Designing a minibinder for a sigma-70 factor

A lone histidine sits at one edge of this site, whose helices otherwise offer leucines, valines and alanines flanked by arginines. The target is a DNA-directed RNA polymerase sigma-70 factor from Streptosporangiales, possibly just one domain of it, and the binder has 88 residues. Every structure and binding outcome here is a prediction, with no measured affinity behind it.

Target sequence: MTAMSWAACPAEDTPPGVTEAPDARSSLSEPETRGVRLPLDDPESFGAVFDAYFGEIHRYVAQRLGVDHAEDVVAETFLTAFRKRSRYDPSRATVRAWLYGIATNLVGKHRRLEVRTLRALGRYGPEADAPGHEERVAVRVSAESLRPELAAALAGLDRRDRDVVLLVALAGLSHEEISTALDIPYGTVGSRLSRARKKLRAALGGVNPMLDPEEAGRG

Starting binder: MSREEMRRLLKRLVEEGQIPLALLILYVLVLIPMDTEESKRYVKGVMKDMAEILGVTDIDFDAGEFDEEKAERIWFRLHREGMRRAAR

Each mutant is made from, and compared with, the baseline, meaning the best design so far. Edits always refer to the binder.

1. What does L24N do in the binder's second helix? Leu24 rests against the target's Leu150, Leu154 and Ala169. The edit is predicted to impair binding severely and is dropped. No reliable pose emerges, probably because a polar amide suits this hydrophobic patch poorly.

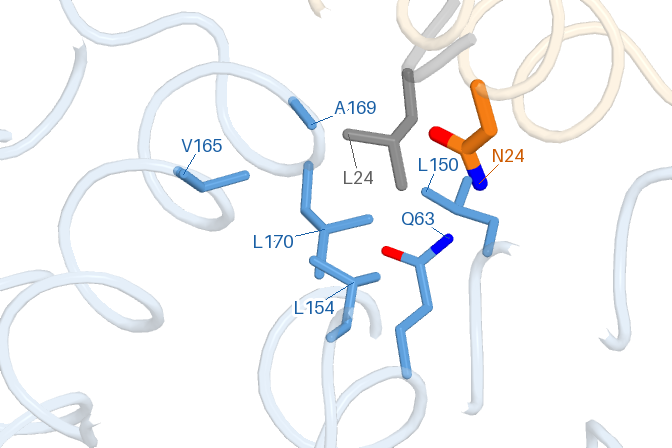
L24N near the target's Leu150, Leu154 and Ala169, with the old side chain gray, the new one orange and target residues blue. Only one of the repeated predictions is pictured each time, with dashes for its possible hydrogen bonds; the text follows the consensus of the predictions, so the two can differ.

2. How does G17S fare, at a loop glycine with no stable hold on the target? Predicted binding is about unchanged, so the baseline stays. Serine finds no partner either, though the binder shifts and its Leu24 leaves the target's Leu154.

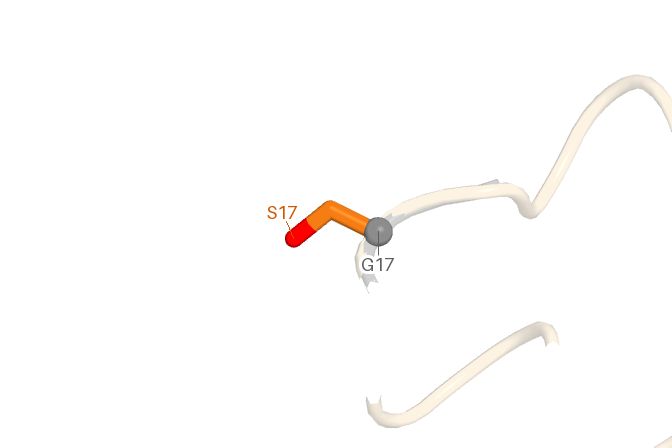
G17S, with the old binder overlaid on the new pose and no target residue close enough to draw.

3. What comes of L24F+F76N? Leu24 lies on the hydrophobic patch, while Phe76, in the fourth helix, covers the target's Val168, Gly172, Leu173 and Ser174. The pair is predicted to impair binding and is set aside. Phe24 meets the target's Ala169 and Leu170 but neither Leu150 nor Leu154, and Asn76 only grazes Gly172 and Leu173. Either loss of packing could be responsible.

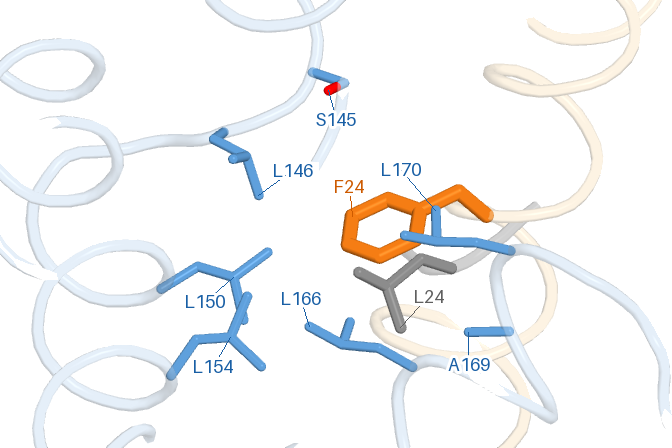
L24F among the target's Leu150, Leu154, Ala169 and Leu170.

4. What about Y27F+R88E? Tyr27, in the second helix, leans on the target's Val168, and the terminal Arg88 has no lasting contact. Together the edits are predicted to impair binding, and neither is kept. Phe27 adds the target's Val165 and Ala169, while Glu88 stays free. In the shifted pose, binder Glu68 pairs with target Arg197, but binder Glu72 and Tyr42 lose the target's His175 and Pro209. The cost cannot be assigned to one edit.

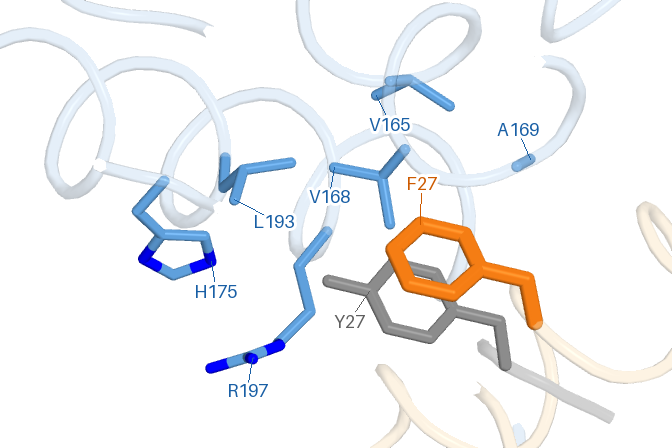
Y27F beside the target's Val165, Val168 and Ala169.

5. How does the target receive P20D+M34E? Pro20, in the second helix, touches the target's Gln63, and Met34, in a loop, holds nothing steadily. This mutant is predicted to improve binding and becomes the baseline. Asp20 keeps that contact and forms a salt bridge with the target's Arg59, while Glu34 brushes Arg201. As the pose shifts, binder Glu68 also pairs with target Arg197. Acids plausibly suit these arginines, though the edits' shares are unknown.

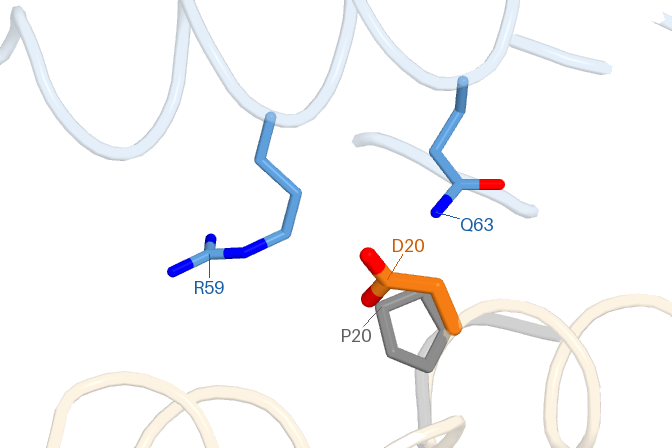
P20D near the target's Arg59 and Gln63, with the old binder overlaid on the new pose.

6. What happens with E72R? Glu72, in the fourth helix, hydrogen-bonds to the target's His175. Reversing its charge is predicted to impair binding sharply, so glutamate stays. The mutant has no dependable pose, perhaps because a long, positive side chain is unwelcome near the target's Arg197.

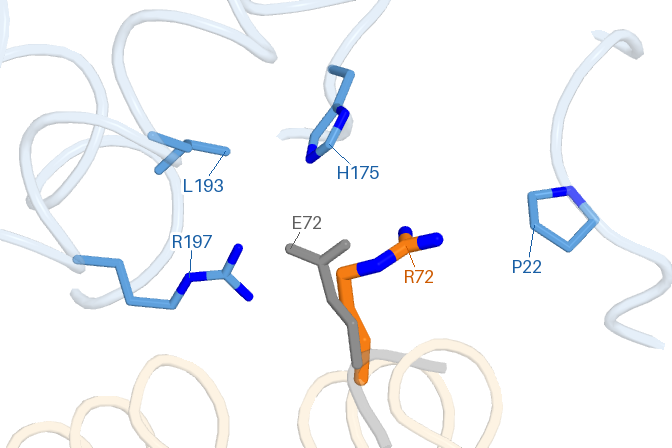
E72R near the target's His175, Leu193 and Arg197.

7. What follows from V28A+I32T in the second helix? Val28 contacts the target's Leu150 and Leu200, and Ile32 lies against Arg201. Predicted binding holds about level, and the baseline stands. Ala28 keeps only Leu200, and Thr32 skims the target's Arg197 and Arg201. A new salt bridge from binder Asp35 to target Arg201 may offset the thinner packing.

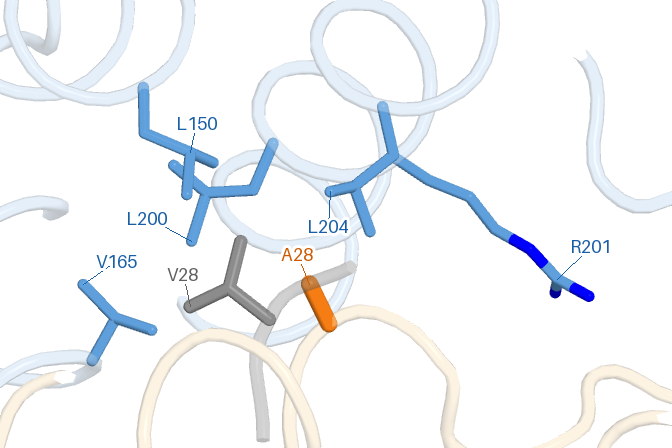
V28A near the target's Leu150 and Leu200.

8. What does P33M do in the loop after the second helix? Pro33 makes only glancing contact with the target's Arg201. The edit is predicted to improve binding greatly and is carried forward. The pose shifts, and the backbone of Met33 hydrogen-bonds to Arg201. Removing proline's ring probably lets the loop settle against that arginine, so the gain may owe little to methionine's side chain.

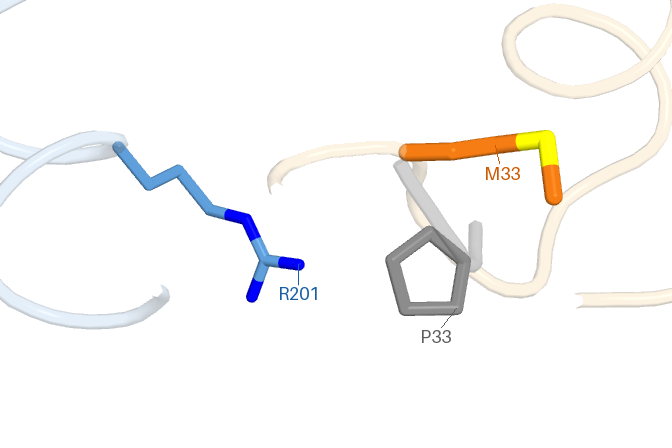
P33M beside the target's Arg201.

9. How does Y27F+E38R compare? Tyr27 now contacts the target's Val165, Val168 and Ala169, while Glu38, in the third helix, grazes Met210. Little change in binding is predicted, and the pair is not adopted. Phe27 keeps the same partners, suggesting that the ring matters more than the hydroxyl. Arg38 only skirts the target's Pro209, Met210, Asp212 and Glu215.

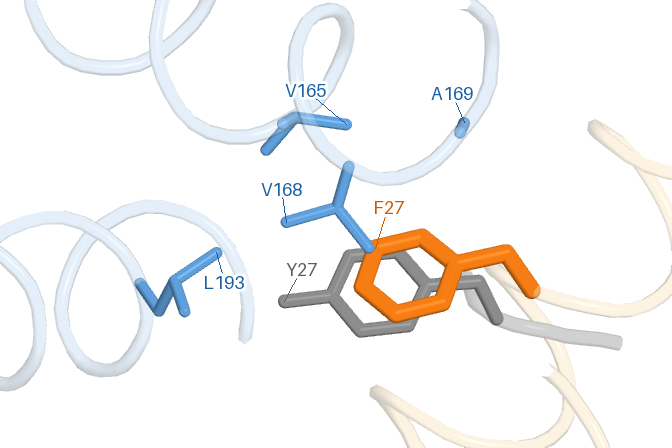
Y27F with the target's Val165, Val168, Ala169 and Leu193.

10. What is the effect of D20P+Y27F? Asp20 forms a salt bridge with the target's Arg59 and a hydrogen bond with Gln63, and Tyr27 sits on Val165, Val168 and Ala169. The baseline stays, as predicted binding hardly moves. Phe27 preserves its packing, while Pro20 touches Gln63 without either polar bond. Those bonds therefore seem dispensable in this baseline.

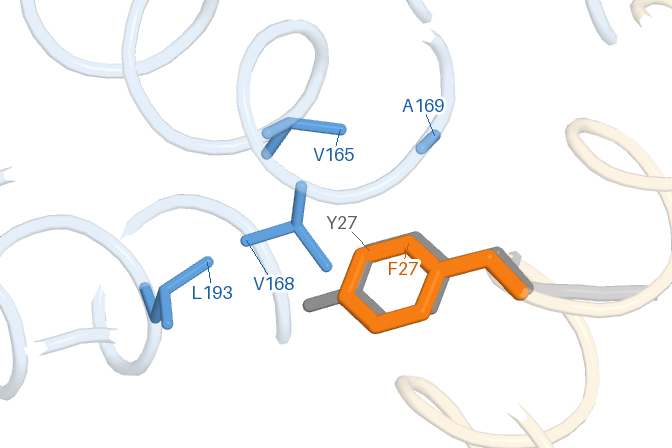
Y27F facing the target's Val165, Val168 and Ala169.

11. Where does I32Y+E68Y lead? Ile32 nestles against the target's Leu200 and Arg201, bonding to the latter through its backbone, and Glu68, in the fourth helix, pairs with Arg197. The mutant is predicted to impair binding heavily and is discarded. Tyr32 loses Leu200 and the backbone bond, lying instead along the target's Arg201, Leu204, Asn208 and Met210. Tyr68 touches Arg197 but cannot form a salt bridge. Either edit could contribute.

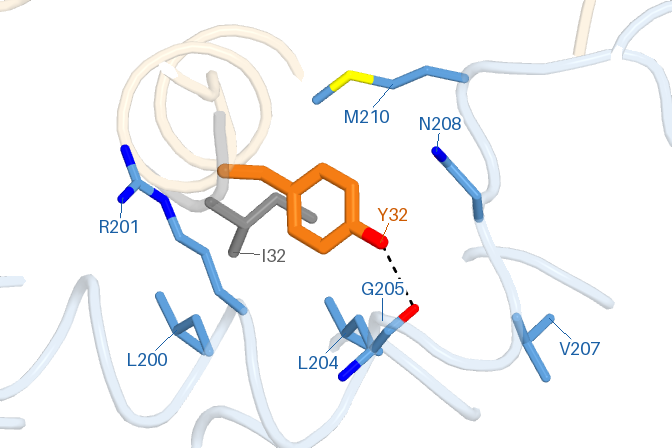
I32Y among the target's Leu200, Arg201, Leu204, Asn208 and Met210.

12. And I32Y alone, replacing the isoleucine on the target's Leu200 and Arg201? It too is predicted to impair binding greatly, so Ile32 stays. Tyr32 retains the backbone bond to Arg201 but trades Leu200 for Leu204 as the pose shifts. The ring seems too bulky here, which could account for the previous result without E68Y.

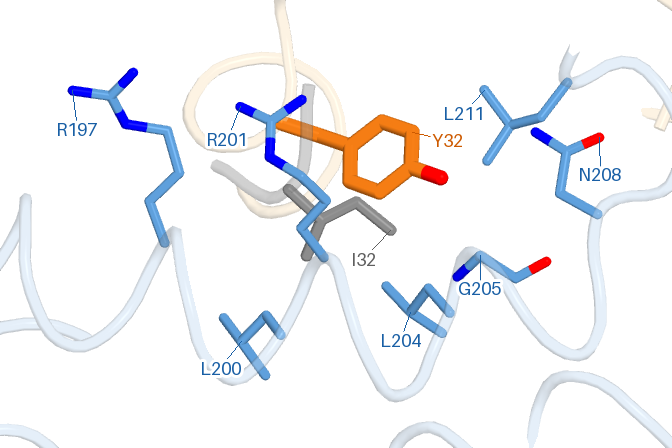
I32Y near the target's Leu200, Arg201 and Leu204.

13. What does M1P+E34Q bring? The binder's first residue touches the target's Ser142 and Ala143, and Glu34 now has a salt bridge with Arg201. Binding is predicted to stay much the same, and neither edit is retained. Pro1 keeps both partners and adds the target's Val207. Gln34 still lies against Arg201, so the charge appears optional.

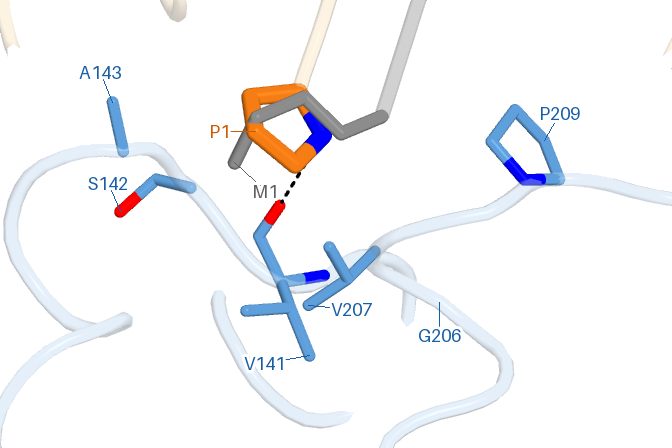
M1P beside the target's Ser142, Ala143 and Val207.

14. What about E5Q, at a first-helix glutamate with no regular target partner? It leaves predicted binding essentially as it was and is passed over. Gln5 is equally unengaged, which probably explains the indifference, although binder Leu31 slides from the target's Arg197 to Val165.

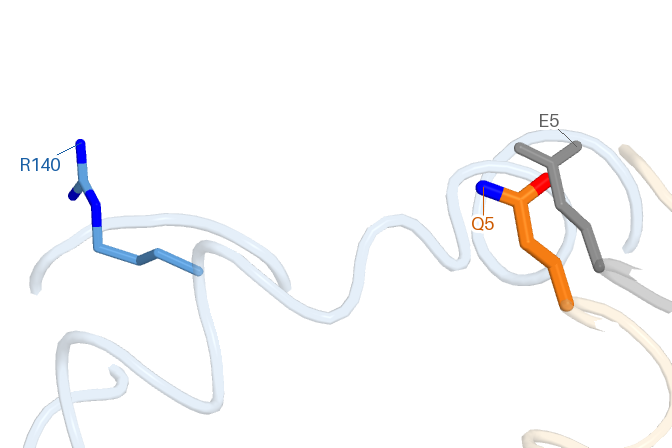
E5Q with the target's Arg140.

15. How does E72I fare, given Glu72's hydrogen bond to the target's His175? No appreciable change in binding is predicted, and the baseline holds. Ile72 makes no lasting contact, so the bond looks expendable. The earlier result with E72R more likely reflects arginine's charge or length.

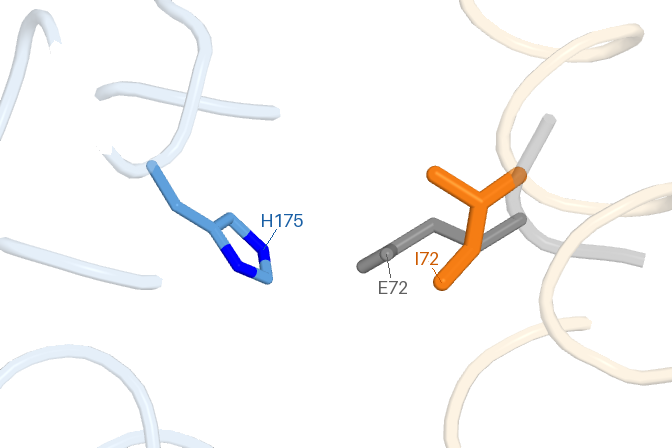
E72I near the target's His175.

16. What does F76Q do to the ring covering the target's Val168, Gly172, Leu173 and Ser174? Predicted binding remains comparable, and the edit is left behind. Gln76 only brushes Val168, Gly172 and Leu173, so this packing apparently adds little. That casts suspicion on L24F in the third mutant, although the baseline and the replacement at position 76 both differed there.

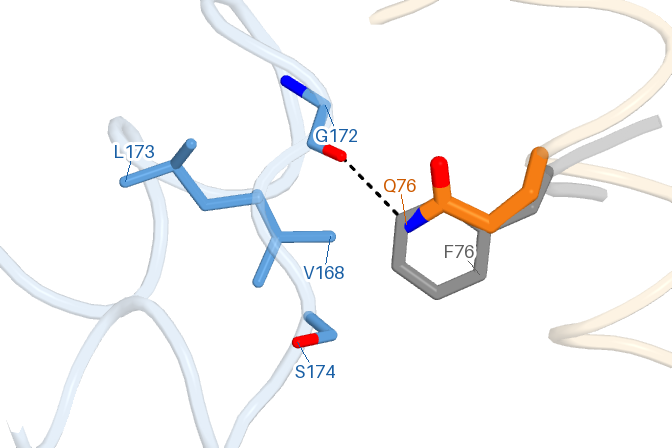
F76Q over the target's Val168, Gly172, Leu173 and Ser174.

17. What comes of H79F in the fourth helix? His79 lightly touches the target's stretch from Ala169 to Gly172. The edit makes little difference to predicted binding, so histidine stays. Phe79 sits more firmly on the target's Leu170, Ala171 and Gly172, and the contacts do not explain why this brings no gain.

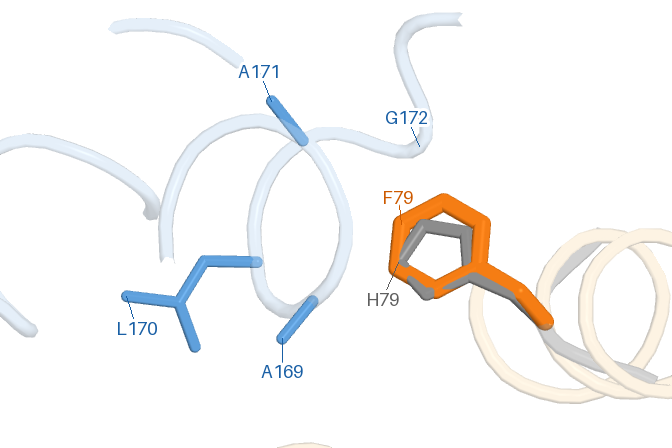
H79F near the target's Ala169 through Gly172, with the old binder overlaid on the new pose.

18. What happens with L24R+E68D? Leu24 rests on the target's Leu150 and Leu154, and Glu68 pairs with Arg197. This combination is predicted to impair binding drastically and is not kept. Arg24 abandons both leucines for the target's Ala169, while Asp68 forms salt bridges with Arg197 and Arg201. The binder shifts, and its Ile32 loses the backbone bond to target Arg201. A charge at the hydrophobic patch is the likelier cause, echoing L24N, though it is not tested alone.

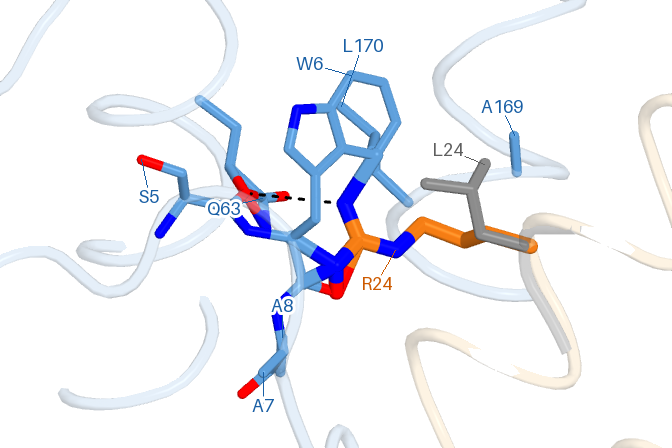
L24R near the target's Ala169 and Leu170, with the old binder overlaid on the new pose.

The best design is the eighth mutant, carrying P20D+P33M+M34E. It has a confidently modelled interface and is predicted to improve binding greatly over the start.

Final binder: MSREEMRRLLKRLVEEGQIDLALLILYVLVLIMEDTEESKRYVKGVMKDMAEILGVTDIDFDAGEFDEEKAERIWFRLHREGMRRAAR

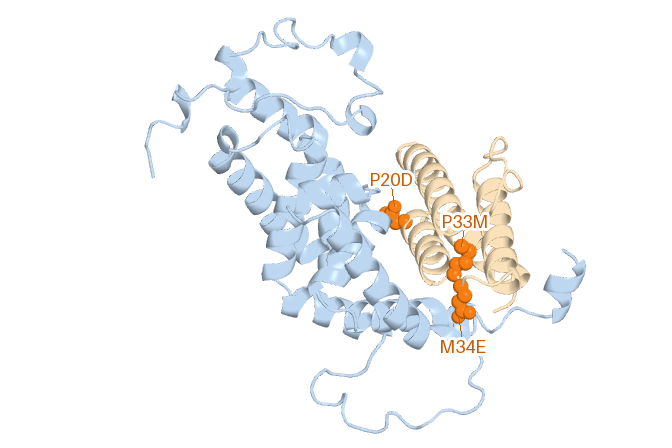
The final complex, with the target pale blue, the binder pale orange and side chains that differ from the start as orange spheres.

The predictions favor a binder anchored by its second helix and the following loop. Position 24 wants leucine against the target's Leu150 and Leu154. Position 32 suits isoleucine against Leu200 and Arg201, and position 33 a non-proline residue, here methionine, whose backbone can bond to Arg201. At position 27, either tyrosine or phenylalanine can cover the target's Val165, Val168 and Ala169.

Acids at binder positions 20, 34 and 68 complement the target's Arg59, Arg201 and Arg197, though those at 20 and 34 each appear replaceable, as do the binder's Glu72 and Phe76. The predictions argue against polar or charged side chains at 24, a bulky ring at 32, proline at 33 and arginine at 72.